# Mutating a minibinder against a DUF3718 protein

The target is a DUF3718 domain-containing protein from Pseudidiomarina.

Target sequence: MIGLGTAKKSLLTVMSTALLLTSGAVGAQPALATFGDDVALLFCSQVRHNNSQDFRNKLREYRLRIRDIYPRIRCNGESMIQFAHHSGSAEIGRFIANSVLIRDLYDVGDVSWARQLPQQNSIRQVIEERLQQVSQ

Starting binder sequence: DEHEEFIRRLAEEYGLSDSSRRFYRRFIRILPDKFREAVRLAKEMGITDSQELFNFLLKARILAREAERQ

Co-folded model of the target and the binder:
Amino acid sequence: MIGLGTAKKSLLTVMSTALLLTSGAVGAQPALATFGDDVALLFCSQVRHNNSQDFRNKLREYRLRIRDIYPRIRCNGESMIQFAHHSGSAEIGRFIANSVLIRDLYDVGDVSWARQLPQQNSIRQVIEERLQQVSQ
Amino acid sequence: DEHEEFIRRLAEEYGLSDSSRRFYRRFIRILPDKFREAVRLAKEMGITDSQELFNFLLKARILAREAERQ
């Protein structure tokens, strides 16, 4: 509504535009949205599509590294790796599991979660292989 | 260095975890003026929660990149 007195080089104008752009995209979770929740939904949608090249291209476009944002992005209350598994997105799940820090895999609960999966599960195997490399 | 001191003070103010600091460190090194402006705006808007700060700055980073491609 009010833009008076805003800084001329301010990101505030950009943020206001982004709020307007996201108002029509959310179908099921309108009441819980806070500033920037639509960005999390963007990444969660990318994970559901299970196209790791498109996902990597999006990160590159924004000059983002998945390891820098991973611990703060939740998809339906899950980590992106867990969400990838439940969405059938094994390719992206493996990519993320190979790309993030081991400490973050512990912190978001991915290690204990993965150990509940079948031993042949490819996301579990990636996580366990990375844990073995740290133990050296 | 000046960027690390800014991030350290921000982390103390908002209670930022080590994992969150990686995003902020990269943002300030790539787009220092936009990062500092985004933090100032977040404070002006009354954002006090660390997750809300992250969401705000991530969105600001994405929009700044999209604007550069115009």
């Amino acid at each position: 509504m009010i833009g008076l007195g805003t800084a001329k080089k301010s990101l505030l104008t950009v943020m206001s535009t982004a709020l307007l752009l996201t108002s029509g995209a959310v179908g099921a979770q309108p009441a819980l949205a806070t500033f920037g929740d639509d960005v999390a939904l963007l990444f969660c949608s990318q994970v559901r599509h299970n196209n790791s090249q498109d996902f990597r291209n999006k990160l590159r476009e924004y000059r983002l590294r998945i390891r820098d944002i991973y611990p703060r992005i939740r998809c339906n209350g899950e980590s992106m790796i867990q969400f990838a598994h439940h969405s059938g997105s094994a390719e992206i799940g493996r990519f993320i599991a190979n790309s993030v820090l081991i400490r973050d895999l512990y912190d978001v609960g991915d290690v204990s979660w993965a150990r509940q999966l079948p031993q042949q599960n490819s996301i579990r195997q990636v996580i366990e292989e990375r844990l073995q490399q740290v133990s050296q | 260095d000046e960027h690390e001191e800014f991030i350290r003070r921000l982390a103390e103010e908002y209670g930022l975890s080590d994992s969150s600091r990686r995003f902020y460190r990269r943002f300030i090194r790539i787009l220092p003026d936009k990062f500092r402006e985004a933090v100032r705006l977040a404070k002006e808007m009354g954002i006090t929660d660390s997750q809300e700060l992250f969401n705000f700055l991530l969105k600001a980073r994405i929009l700044a990149r999209e604007a550069e491609r115009q």

Every structure and binding change here is computed, not measured, and reflects how a structure prediction model judges each variant's interface.

## 1. What does serine in place of the binder's Gln51 do?

Prediction: The modelled interaction gets much weaker. Gln51, on helix 4, hydrogen-bonds to the side chain and backbone of the target's Arg72. With serine, the model finds no convincing placement for the binder, perhaps because the shorter side chain cannot span that gap.

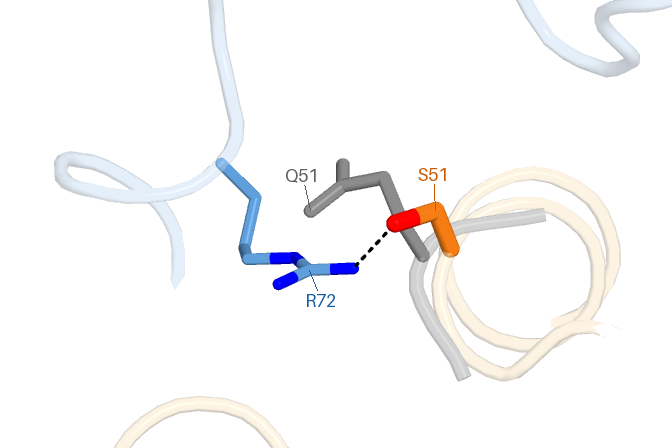
Serine in place of Gln51 by the target's Arg72, with the old side chain gray, the new one orange and the target blue. In every panel, a dashed line is a polar contact in that particular model; some don't hold up in repeat predictions, and the text doesn't count them.

## 2. What about glutamine in place of the binder's Arg65?

Prediction: This design comes out ahead and becomes the parent sequence. Arg65, on helix 4, hydrogen-bonds to the backbone of the target's Glu61, but also brings positive charge close to the target's Arg63. The binder shifts, and glutamine gives up that bond while still resting against the target's Tyr62 and Arg63. Relief from charge repulsion probably outweighs the loss.

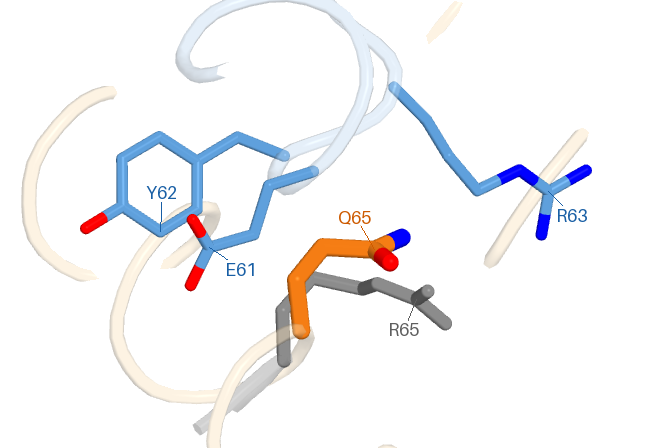
Glutamine in place of Arg65, with the target's Glu61, Tyr62 and Arg63.

## 3. How does lysine in place of the binder's Ser17 fare?

Prediction: Predicted binding is essentially unchanged, so the parent sequence stays. Neither residue makes lasting contact with the target from this loop position.

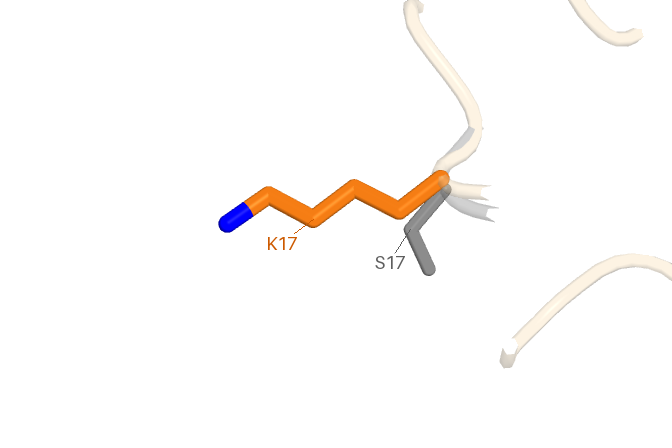
Lysine in place of Ser17, with the old binder overlaid on the new pose and no target residue near enough to draw.

## 4. What if the binder has glutamine in place of Ile30 and leucine in place of Ile62?

Prediction: The pair comes out about level and is not kept. On helix 2, glutamine leans on the target's Arg63 as isoleucine does. On helix 4, leucine preserves the contacts with the target's Val39 and Tyr62, as suits an exchange between similar hydrophobic residues.

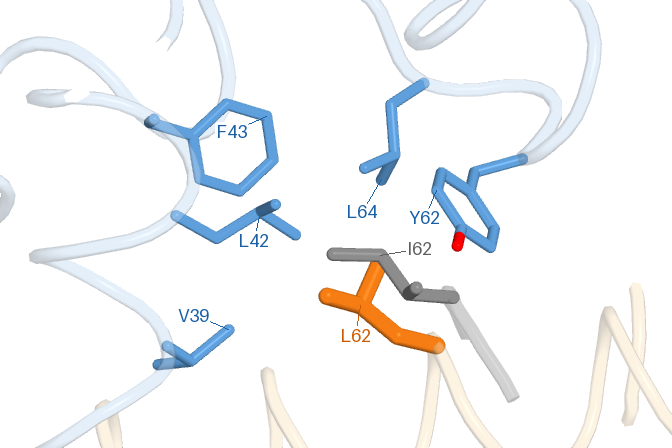
Leucine in place of Ile62, among the target's Val39, Leu42, Phe43, Tyr62 and Leu64.

## 5. What happens with serine in place of the binder's Asn55?

Prediction: Predicted binding is reduced. In the parent sequence, this helix 4 asparagine touches the target's Gly36 and hydrogen-bonds to its Asp37. Serine holds on to neither, and the binder shifts. It can form hydrogen bonds too, but appears too short to do so here.

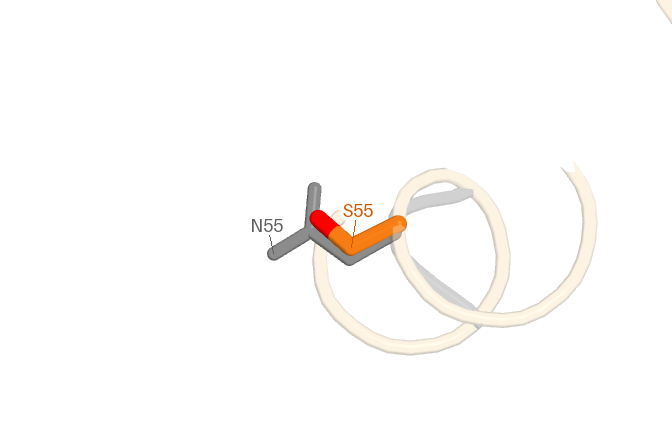
Serine in place of Asn55, with the old binder overlaid on the new pose and no target residue within drawing range.

## 6. And glutamate in place of the binder's Lys59?

Prediction: The design falls far behind. Lys59, on helix 4, forms a salt bridge with the target's Asp38 and lies against its Phe35 and Val39. Glutamate finds a hydrogen bond to the backbone of the target's Gly36, but puts negative charge beside Asp38, and the binder moves. Turning attraction into repulsion is the likely cost.

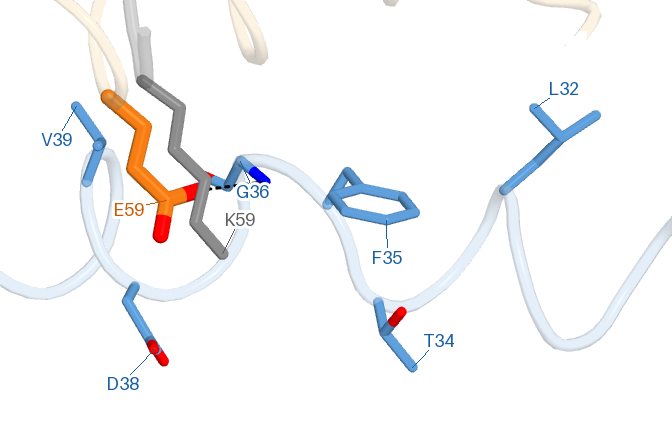
Glutamate in place of Lys59, near the target's Phe35, Gly36, Asp38 and Val39.

## 7. What does glutamine in place of the binder's Arg61 do?

Prediction: The modelled interaction gets stronger, and this design becomes the parent sequence. Arg61, on helix 4, touches the target's Leu64 and hydrogen-bonds to the backbone of its Arg63. Glutamine loses the Leu64 contact but bonds to the backbone at both Tyr62 and Arg63. A smaller, neutral amide seems to fit this stretch well.

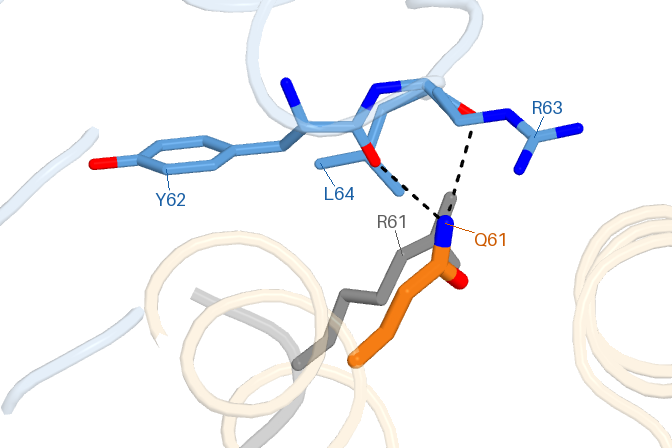
Glutamine in place of Arg61, beside the target's Tyr62, Arg63 and Leu64.

## 8. How does the binder fare with arginine in place of Glu12 and leucine in place of Ile30?

Prediction: There is no clear change in modelled binding, and neither mutation is kept. Position 12, on helix 1, has no stable target contact with either charge. Leucine at 30 simply takes over isoleucine's contact with the target's Arg63.

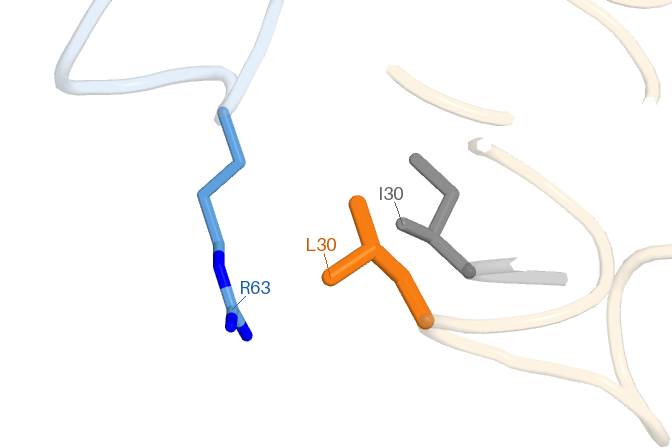
Leucine in place of Ile30, next to the target's Arg63.

## 9. What about aspartate in place of the binder's Gln51?

Prediction: It comes out behind. Aspartate makes a salt bridge with the target's Arg72, but lacks glutamine's hydrogen bond to that residue's backbone. The binder's Phe23 and Phe54 also lose some packing. Taken with the serine result, this suggests that glutamine's reach and amide group matter more than a complementary charge.

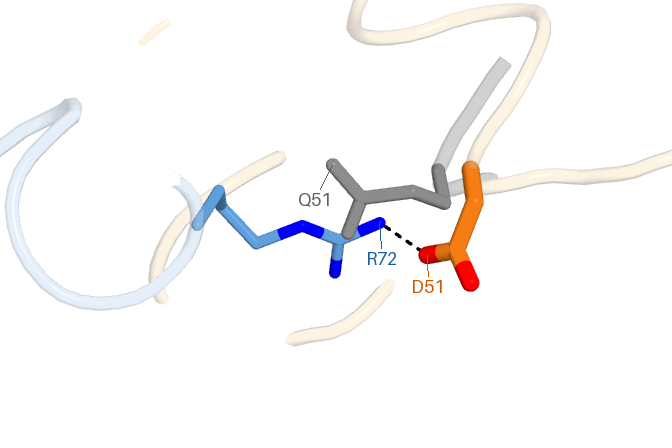
Aspartate in place of Gln51, with the target's Arg72.

## 10. What changes with methionine in place of the binder's Ile62?

Prediction: The modelled interaction holds about steady, and isoleucine stays. Methionine keeps the contacts with the target's Phe43 and Tyr62 and trades Val39 for Leu42. This hydrophobic patch seems able to accommodate different side chain shapes.

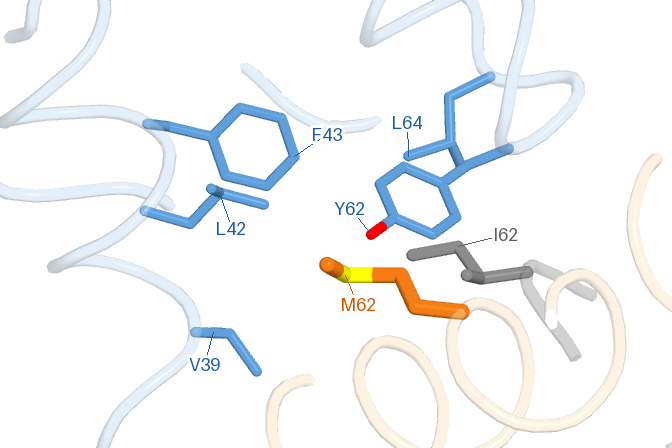
Methionine in place of Ile62, among the target's Val39, Leu42, Phe43, Tyr62 and Leu64.

## 11. What if the binder has lysine in place of Ser17 and valine in place of Phe56?

Prediction: Predicted binding is improved, and both mutations enter the parent sequence. Lys17 again has no lasting target contact, while valine, on helix 4, touches the target's Phe35 just as phenylalanine does. Lysine alone made little difference in design 3, which points toward valine, though that was on an earlier parent. The contacts do not explain the gain.

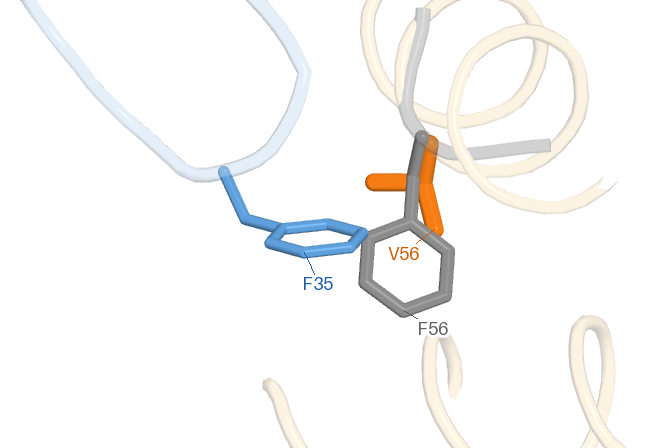
Valine in place of Phe56, against the target's Phe35.

## 12. What follows from leucine in place of Ile30 and tyrosine in place of Gln61 in the binder?

Prediction: The modelled interaction gets weaker. Leucine still touches the target's Arg63. Tyrosine retains the backbone hydrogen bonds and adds packing against the target's Tyr62 and Leu64, but elsewhere the binder's Arg22 loses its salt bridge with the target's Asp68, which pairs with the binder's Arg26 instead. Leucine seemed harmless in design 8, so the bulky ring is the likelier cause, although it is not tested alone.

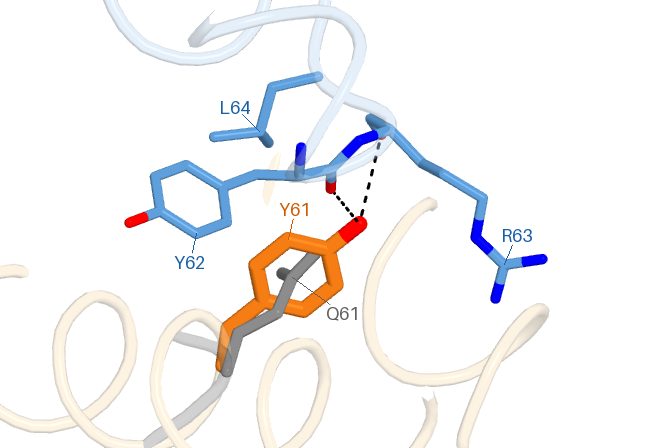
Tyrosine in place of Gln61 by the target's Tyr62, Arg63 and Leu64, with the old binder overlaid on the new pose.

## 13. How about glutamate in place of Ile30 and valine in place of Leu63 in the binder?

Prediction: Predicted binding is sharply reduced. Glutamate keeps its hold on the target's Arg63 and adds a salt bridge. On helix 4, however, valine loses the contact that leucine makes with the target's Phe35. That lost hydrophobic packing is a plausible cause, but the effects of the two mutations cannot be separated.

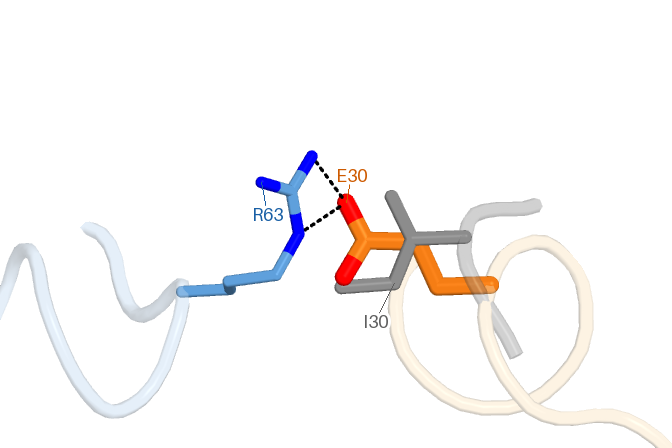
Glutamate in place of Ile30, beside the target's Arg63.

## 14. What does lysine in place of the binder's Arg26 do?

Prediction: This design comes out well behind, by a wide margin. Arg26, on helix 2, lies along the target's Arg65 despite their shared charge and hydrogen-bonds to the backbone of its Arg63. Lysine loses the packing and the bond, leaving only the unfavorable charge. The binder shifts, and its Phe23 slips off the target's Asp68 and Ile69. Arginine's flat, hydrogen-bonding guanidinium group probably supplies what charge alone cannot.

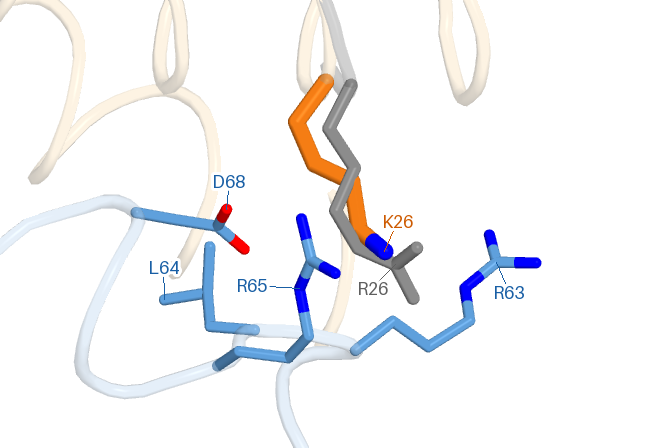
Lysine in place of Arg26, with the target's Arg63, Leu64, Arg65 and Asp68.

## 15. What if the binder has phenylalanine in place of Arg26 and proline in place of Ile62?

Prediction: The modelled interaction weakens, and the binder docks differently. Phenylalanine gives up arginine's contacts and settles against the target's Phe43, Tyr62 and Leu64. Proline loses isoleucine's packing on Phe43 and Tyr62, and may also distort helix 4, since it lacks a backbone NH. Either mutation could be responsible.

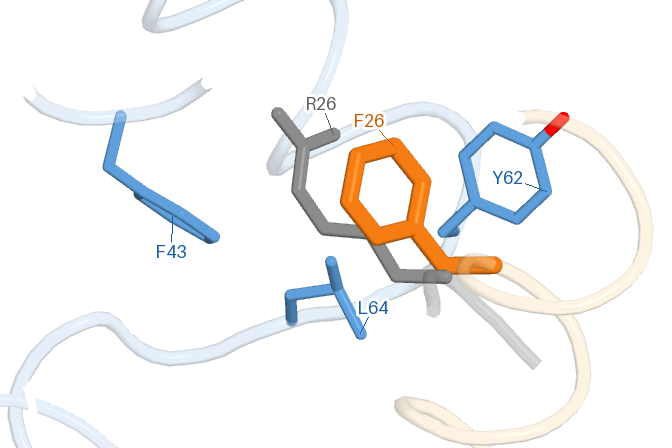
Phenylalanine in place of Arg26 by the target's Phe43, Tyr62 and Leu64, with the old binder overlaid on the new pose.

## 16. How does methionine in place of the binder's Phe23 fare?

Prediction: It trails the parent sequence. From helix 2, Phe23 spans the target's Leu64, Asp68 and Ile69. Methionine keeps Asp68 and Ile69 but misses Leu64, suggesting that a broad ring covers this surface better than a slender chain.

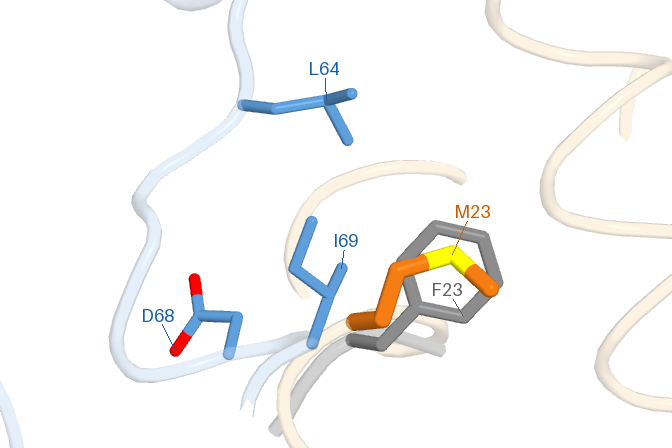
Methionine in place of Phe23, with the target's Leu64, Asp68 and Ile69.

## 17. What about valine in place of the binder's Ile62?

Prediction: Predicted binding is about the same, and the mutation is not kept. The binder shifts, and valine stays against the target's Tyr62 while exchanging Phe43 for Val39. Even a smaller hydrophobic side chain appears sufficient here.

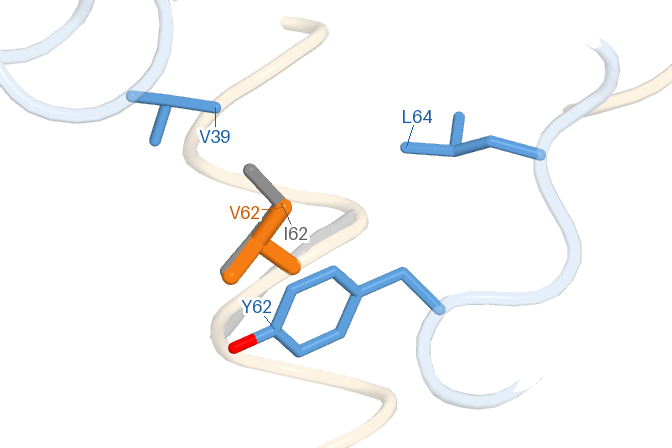
Valine in place of Ile62 by the target's Val39, Tyr62 and Leu64, with the old binder overlaid on the new pose.

## 18. What happens with alanine in place of Leu41 and tyrosine in place of Glu66 in the binder?

Prediction: The pair comes out behind. Leu41, on helix 3, only grazes the target's Phe35, and alanine loses that touch. Glu66, on helix 4, rests against the target's Tyr62 and hydrogen-bonds to it, whereas tyrosine makes no lasting contact. The Glu66 loss looks more substantial, but neither mutation is tested separately.

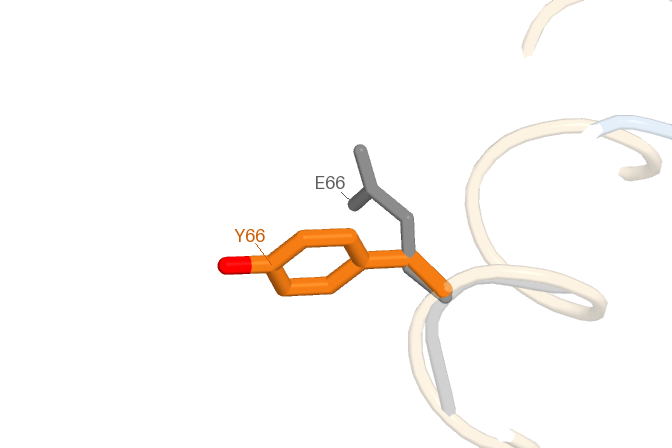
Tyrosine in place of Glu66, with the old binder overlaid on the new pose and no target residue close enough to show.

## 19. What does histidine in place of the binder's Gln61 do?

Prediction: Predicted binding is reduced. Histidine keeps the hydrogen bond to the backbone of the target's Tyr62 and touches its Leu64, but loses the bond to its Arg63 backbone. As with tyrosine, the salt bridge from the binder's Arg22 to the target's Asp68 disappears. A rigid ring may fit less easily than glutamine's flexible side chain.

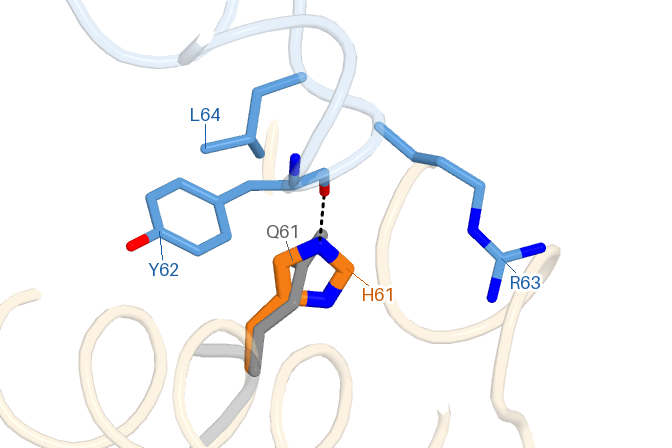
Histidine in place of Gln61 by the target's Tyr62, Arg63 and Leu64, with the old binder overlaid on the new pose.

## The best design

Design 11 comes out best overall, far ahead of the start in the prediction and with a confidently modelled interface. It carries lysine in place of Ser17, valine in place of Phe56, and glutamine in place of both Arg61 and Arg65.

Final sequence: DEHEEFIRRLAEEYGLKDSSRRFYRRFIRILPDKFREAVRLAKEMGITDSQELFNVLLKAQILAQEAERQ

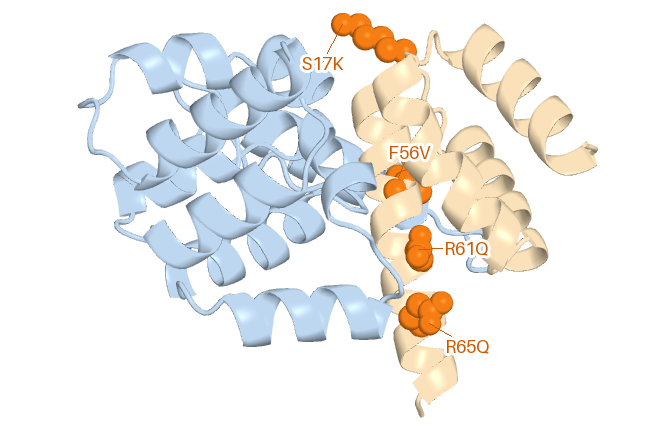
The final complex, with the target pale blue, the binder pale orange and the side chains that differ from the start as orange spheres.

## What this target wants from a binder

Helices 2 and 4 carry most of the modelled interface. On helix 4, the predictions favor glutamine at 51 for the target's Arg72, asparagine at 55 by its Gly36, and lysine at 59 for its Asp38. They also favor neutral glutamines at 61 and 65, along the target's Tyr62 and Arg63. Position 62 accepts several aliphatic side chains, as well as methionine. Paired mutations give more tentative support to Val56 and Leu63 against the target's Phe35, and to Glu66 against its Tyr62.

On helix 2, the predictions favor phenylalanine at 23, over the target's Leu64 and Ile69, and arginine at 26, bonded to its Arg63 backbone. The binder's Arg22, Phe54 and Leu58 also contact the target but are never mutated.

The modelled results argue against shorter side chains at 51 and 55, negative charge at 59, lysine at 26, rings at 61 and arginine at 61 or 65. A new salt bridge or extra packing is no guarantee of better predicted binding, and several designs that gain one while losing established contacts come out behind.